# An antibody Fv against a HicB-like antitoxin

The starting design was an antibody Fv set against the strands of a HicB-like antitoxin domain protein from Furfurilactobacillus.

Target: MQSMANRSVEYYMGLSYQVIIKSVEEAGSQRYFTLSIPELTGLAVAADSISAGIKELADAKKRWFQTNLQLNRPIPEPQADPDDTPRAM

Starting design: VH: EVQLVESGGGLVQPGGSLRLSCATSGFTFSDYFMSWVRQPPGKALEWLGFIRDKAHGETTEYSASVKGRFSISRDNSQSILYLQMNTLRAEDSATYYCARSHDFFLPFDYWGQGTSVTVSS VL: DIVMTQSPSSLAVSAGEKVTMSCKSSQSLLFFGFKKAALAWYQQKPGQSPKLLIYWASRRYSGVPDRFTGSGSGTDFTLTINGVQAEDLAVYYCKQSVTLYTFGGGTKLELK

Structure prediction before any mutation:
């Protein structure tokens, strides 16, 4: 059985994960935004602005890595987003 | 307006299979997580599983009570959610609801009316 | 799995009274950074589908009357109805969203 040692929190914080941003609108309520990273299961935040959400996500992401490293869970690295690749046409 | 309508319930013998559908309209279906929730007569709600939205890869998660017997799928082109139930047991008798959420940590903001499943000899 | 325990299982009150009901989790429901608890409350009236009342422990969903208030953090949560009305006859369920989803057993509210 092969095992791979996880890297440091600082290593993962330096990787470029794709962030999914959604606007959530409720009738008669203030719009808010959710931010999540698909590879990092269970990581998401919500905020009143995208800029606040980015700051909150960075803090939450760091704690997500810390927790998963402490529990010896494998941490997925970013995948290339097919939608960011120009179409060959 | 957002609508979720379950169908496909009925009477089935133990060990049998049944496929439920949840037809949706009024929202961009592929942008939402979709869940199945059941409720036996007179009993509490029980979450069964969800399927993630397109951006999160449409992957599934299941409760321990149904994992291995039930599978969830979605047809984003038709805006239909499915529940395939295999190896049915009497304790699977319930009203089955579909429910929508924006993400895993957001609540079910819309529910269908439910479809009844009875597993009996 | 996170176990969600609701109490009481049922209660009866007079119209206009204040009602509190409890939802307790076997683990903290604080969501990364302890900013939001991943707890929602649903109301299910007789013969109807559930509907959302409150999420993130205390945020009222659009259209929910002010008499419904959610509170608590960590493992202990409370739904309060200030001035119960006849239309509030229902079973109330809490649900956690930290590790998959788990509903509580429900609290049935009856009017005397």

Numbering is sequential along each chain. Binder residues are marked VH or VL, and unmarked residues are the target's. All structures and binding outcomes here were computed rather than measured.

VH Asp53 formed a salt bridge with Lys22, while CDR-H3 laid VH Phe104 and VH Phe105 across Gly42, Thr34 and Ala44 to Ala46. CDR-L2 and the framework residue VL Tyr55 gathered around Glu26 and Tyr32, and VL Phe32 reached the helical Arg63 and Trp64. Each step was compared with the template, the best design up to then.

## 1. VH D103E

The predicted grip of the VH D103E variant on the target tightened. The aspartate in CDR-H3 had only grazed Lys22 and Ser36. Glutamate, one methylene longer, hydrogen-bonded to Ser36, suggesting that the same charge benefited from extra reach. This variant became the template.

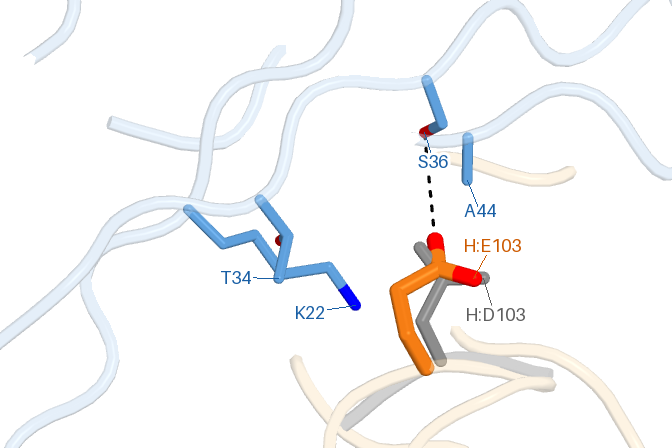
VH D103E beside Lys22, Thr34, Ser36 and Ala44, with the old side chain gray, the new one orange and target residues blue. These views use one predicted model apiece and draw its polar contacts as dashes; the description keeps to bonds found in a majority of the models.

## 2. VH D53M and F105D

For VH D53M with F105D, predicted binding was far lower. Methionine lay against Lys22 but could not replace the salt bridge. VH Phe105 had covered Thr34, Ala44, Val45 and Ala46, whereas aspartate only brushed Ala44. Losing an ion pair and placing charge on a largely nonpolar patch could each have been costly. The template was retained.

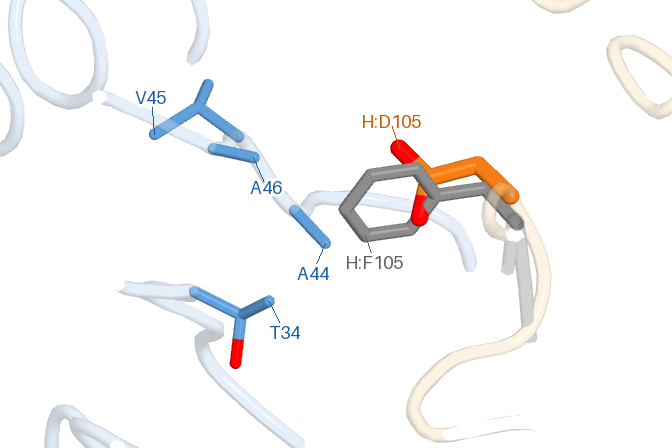
VH F105D with Thr34, Ala44, Val45 and Ala46.

## 3. VH F33I and F104W, VL R59S and Y61W

For the variant with VH F33I and F104W and VL R59S and Y61W, the modelled interface bound much worse, and the template stood. VL Arg59 had rested on Tyr32 and hydrogen-bonded to the Gln30 backbone, and serine, perhaps too short, did neither. VH Ile33 lost a marginal contact with Lys22, VH Trp104 kept Gly42 but left Ala44, and VL Trp61 still met Glu26.

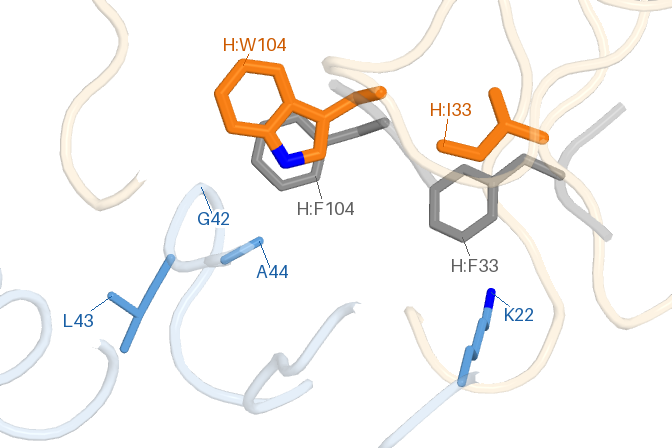
VH F104W and F33I with Lys22, Gly42, Leu43 and Ala44.

## 4. VH F33A, F104M and F105A, VL S62K

Introduced together, VH F33A, F104M and F105A and VL S62K gave a severely compromised predicted affinity. Neither alanine held a contact, and methionine only skimmed Gly42 and Ala44. VL Lys62 touched Ala27 but lacked the serine's hydrogen bond to that backbone. Removing so much aromatic surface probably left the strands poorly covered. Nothing was carried forward.

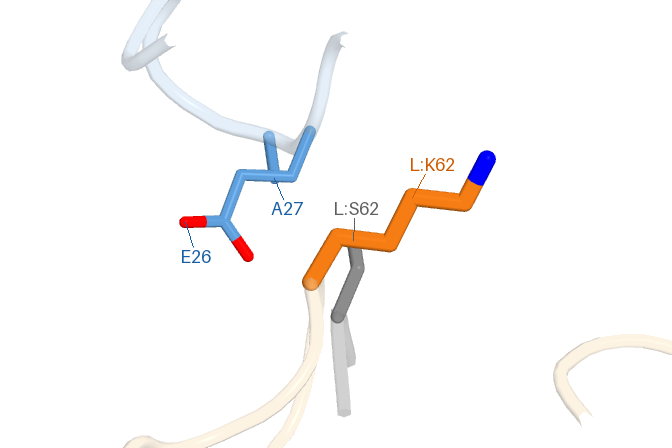
VL S62K with Glu26 and Ala27.

## 5. VH K54V

One would have expected the VH K54V variant to bind about as tightly as the template. Neither residue at this CDR-H2 position made steady contact with the target, which probably explains the indifference. The lysine stayed.

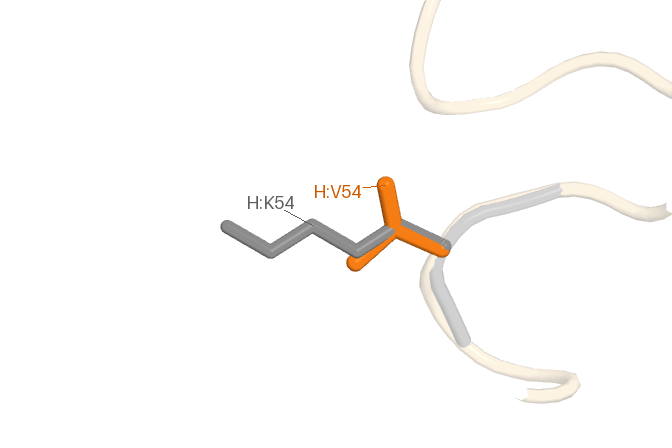
VH K54V, with no target residue near enough to be drawn.

## 6. VH F33Y, D53N and A55E, VL F32G

With VH F33Y, D53N and A55E and VL F32G, the predicted grip loosened greatly. The variant could not be placed reliably, so its contacts were unknown. Chemically, it removed a charge paired with Lys22, introduced one where alanine had met Ile20, and deleted a ring that had lain on Trp64 and Thr67. The template was unchanged.

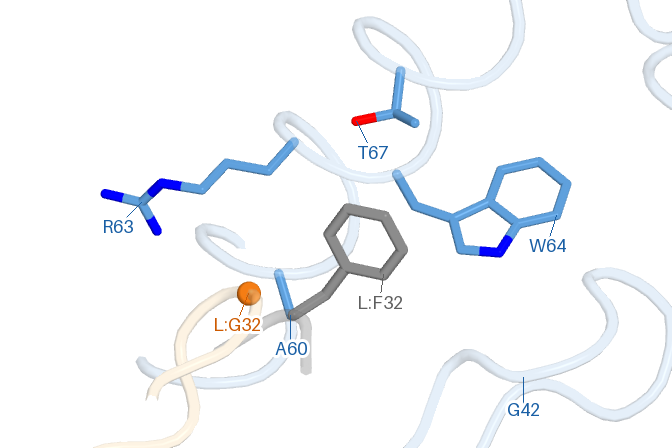
VL F32G with Gly42, Ala60, Arg63, Trp64 and Thr67.

## 7. VH F104H

For VH F104H, computed binding was essentially steady. Histidine kept the contact with Gly42 and gave up Ala44. Glycine exposes flat backbone, which either ring could plausibly cover. The bond from VH Glu103 to Ser36 also vanished, so it was apparently not indispensable. The mutation was not adopted.

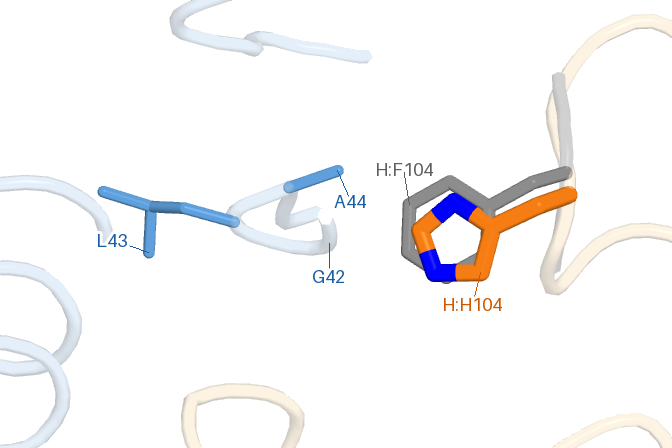
VH F104H with Gly42, Leu43 and Ala44.

## 8. VH H56Y and F104W, VL F31H and F34L

With VH H56Y and F104W and VL F31H and F34L, the modelled interface bound better. VL Phe31 had scarcely reached the target, but histidine hydrogen-bonded to the Gly42 backbone and lay against Ala44. VL Phe34 had met only Ala46, whereas leucine spanned Ala44 to Ala46 and formed a main-chain hydrogen bond with Ala44. The smaller residues may have let CDR-L1 settle against the strand.

VH Tyr56 preserved the histidine's contacts with Ser36 and Pro38 but not Ile20, VH Trp104 covered Gly42, and VH Glu103 gained a salt bridge with Lys22. No mutation could be credited alone, and all four entered the template.

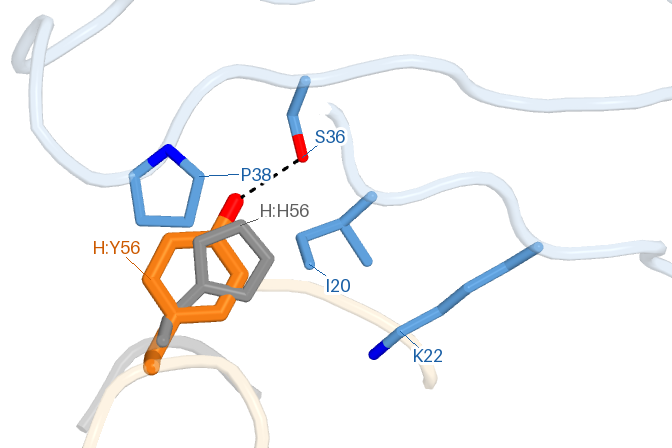
VH H56Y with Ile20, Lys22, Ser36 and Pro38.

## 9. VH F105Y, VL G33A, Y61H and S62T

Together, VH F105Y and VL G33A, Y61H and S62T sharply reduced the predicted affinity, and none was kept. VH Tyr105 still covered Thr34 and Ala44, and VL Ala33 made only glancing contacts. VL His61 and VL Thr62 both eased away from Glu26, and VL His31 left Ala44. These modest shifts did not readily explain so large a loss.

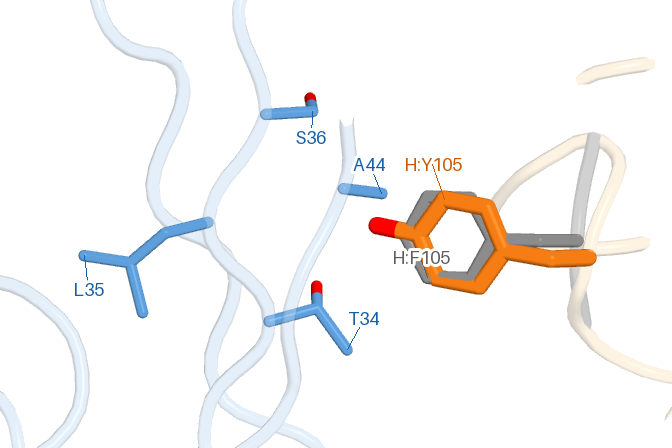
VH F105Y with Thr34, Leu35, Ser36 and Ala44.

## 10. VH F33Y and VL H31Q

The variant with VH F33Y and VL H31Q was expected to bind more weakly than the template, which remained in place. VH Tyr33 grazed Lys22 as phenylalanine had. Glutamine kept the hydrogen bond to the Gly42 backbone but lost the contact with Ala44, hinting that the histidine ring contributed shape as well as polarity. VH Glu103 also released Ser36.

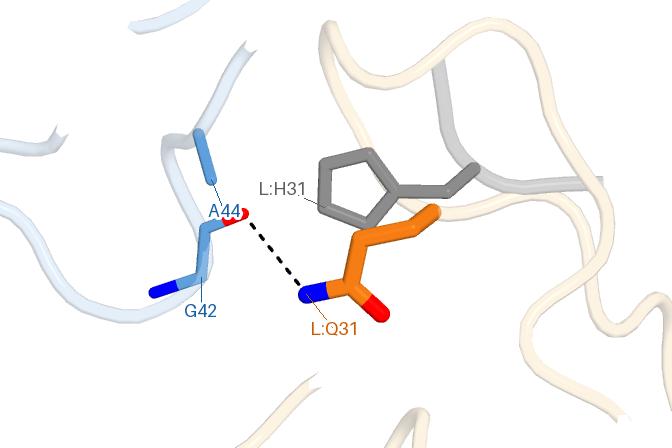
VL H31Q with Gly42 and Ala44.

## 11. VH A55E and W104F, VL H31S and L34F

The computed grip of the variant with VH A55E and W104F and VL H31S and L34F loosened markedly. VL Ser31 held neither Gly42 nor Ala44, and VL Phe34 touched only Ala46, without the main-chain bond. VH Glu55 still met Ile20, and VH Phe104 regained Ala44. The retreat of CDR-L1 from the strand was a plausible cause, and the template was kept.

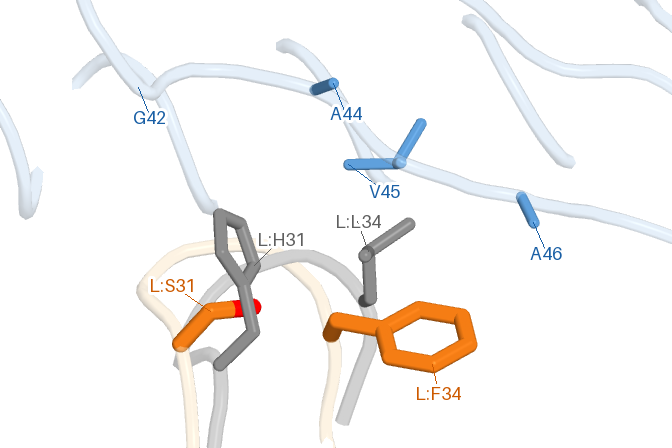
VL L34F and H31S with Gly42, Ala44, Val45 and Ala46.

## 12. VH A55V, W104F and L106V, VL R59K

For VH A55V, W104F and L106V with VL R59K, predicted binding was much lower. VL Arg59 had paired with Glu26 and lain on Tyr32. Lysine did neither despite its charge, perhaps because it lacks the flat guanidinium group. VH Val55 kept Ile20, VH Phe104 added Ala44, and VH Val106 remained marginal, but hydrogen bonds to Lys22 and Ser36 disappeared elsewhere. The variant was dropped.

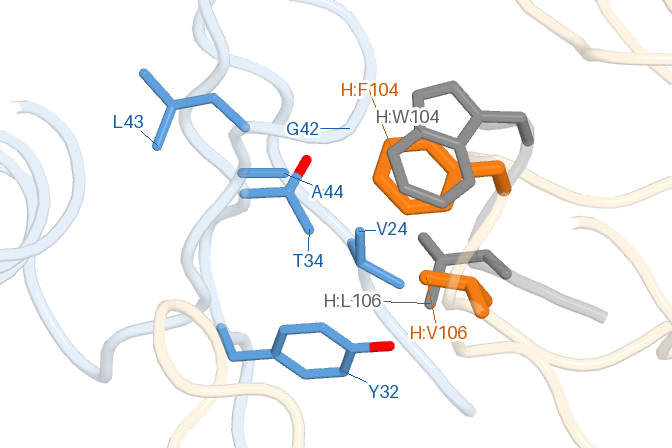
VH W104F and L106V with Val24, Tyr32, Thr34, Gly42, Leu43 and Ala44.

## 13. VH H102L and VL A38L

With VH H102L and VL A38L, the interface was predicted to bind better. VH Leu102 retained the backbone hydrogen bond to Lys22 and packed against that residue instead of Val24, plausibly suiting the lysine's aliphatic stem. VL position 38 had no steady target contact before or after, so any contribution was presumably indirect. Both mutations joined the template.

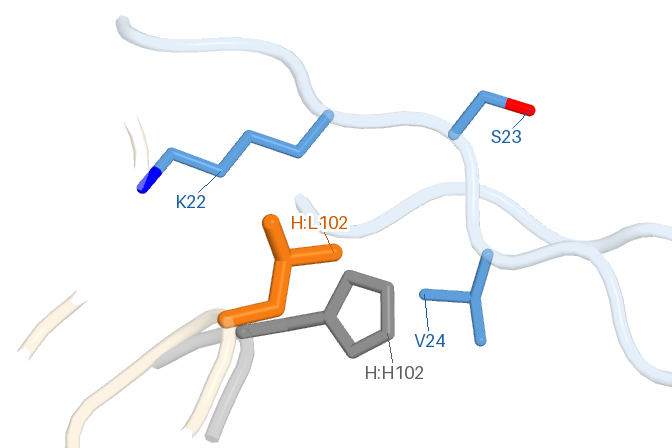
VH H102L with Lys22, Ser23 and Val24.

## 14. VL F32Y

Introduced into the binder, VL F32Y left the predicted affinity about the same. The tyrosine kept Ala60 and Arg63 but lost Leu43 and Trp64, suggesting some latitude in how a ring met the helix. Phenylalanine was retained.

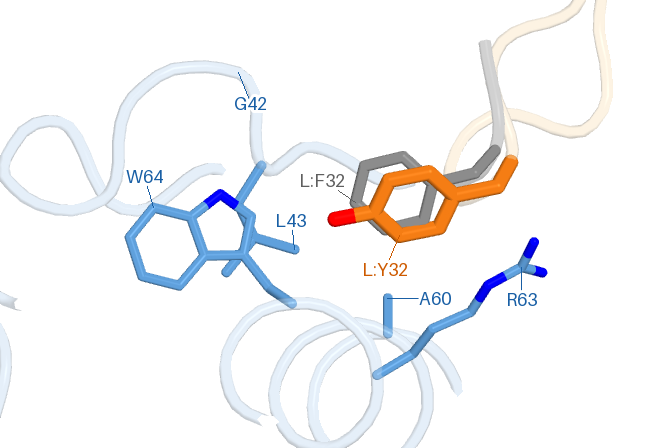
VL F32Y with Gly42, Leu43, Ala60, Arg63 and Trp64.

## 15. VH D31I, VL G33H, Y55G and R59F

One would have expected the variant with VH D31I and VL G33H, Y55G and R59F to bind more weakly. VH Ile31 preserved the backbone bond to Lys22. VL His33 gained firmer contact with Leu43 and Ala60, while VL Phe32 lost Ala60 and Trp64. VL Gly55 and VL Phe59 let go of Glu26 and Tyr32, forfeiting hydrogen bonds and a salt bridge, which probably outweighed any gain. The template stood.

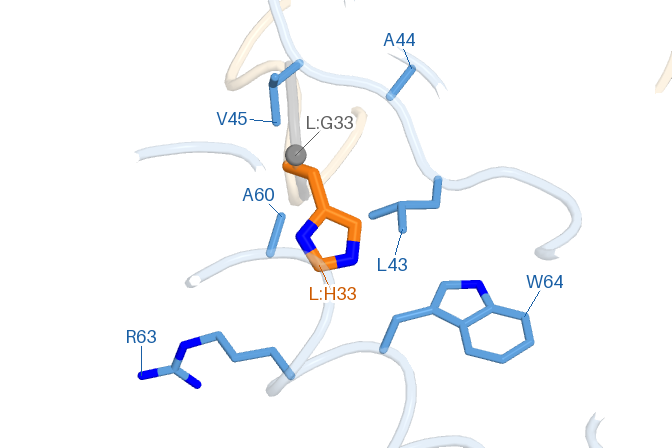
VL G33H with Leu43, Ala44, Val45, Ala60, Arg63 and Trp64.

## What the target asked of a binder

The best design came from step 13 and carried VH H56Y, H102L, D103E and F104W with VL F31H, F34L and A38L. It was predicted to bind far better than the start, with a confidently modelled interface.

Final design: VH: EVQLVESGGGLVQPGGSLRLSCATSGFTFSDYFMSWVRQPPGKALEWLGFIRDKAYGETTEYSASVKGRFSISRDNSQSILYLQMNTLRAEDSATYYCARSLEWFLPFDYWGQGTSVTVSS VL: DIVMTQSPSSLAVSAGEKVTMSCKSSQSLLHFGLKKALLAWYQQKPGQSPKLLIYWASRRYSGVPDRFTGSGSGTDFTLTINGVQAEDLAVYYCKQSVTLYTFGGGTKLELK

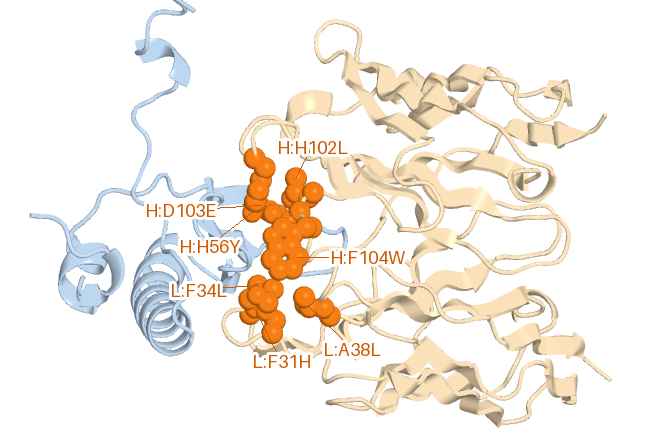
The whole final complex, with the target pale blue, the binder pale orange and side chains that differ from the start as orange spheres.

The predictions favored surrounding Lys22 with the carboxylates of VH Asp53 and VH Glu103, the aliphatic VH Leu102 and backbone hydrogen bonds. Ser36 was served by polar groups on VH Tyr56 and VH Glu103. From Gly42 to Ala46, they favored close packing and bonds to the target backbone, supplied by a ring at VH 104, VH Phe105, VL His31 and VL Leu34. Glu26 and Tyr32 were held by VL Tyr55 and VL Arg59, and the helix accepted either phenylalanine or tyrosine at VL 32.

They disfavored designs that replaced VH Asp53, VH Phe105, VL His31 or VL Arg59, even conservatively, or stripped rings from VL 32 or VL 55. Those mutations always came with others, so their individual costs remained uncertain.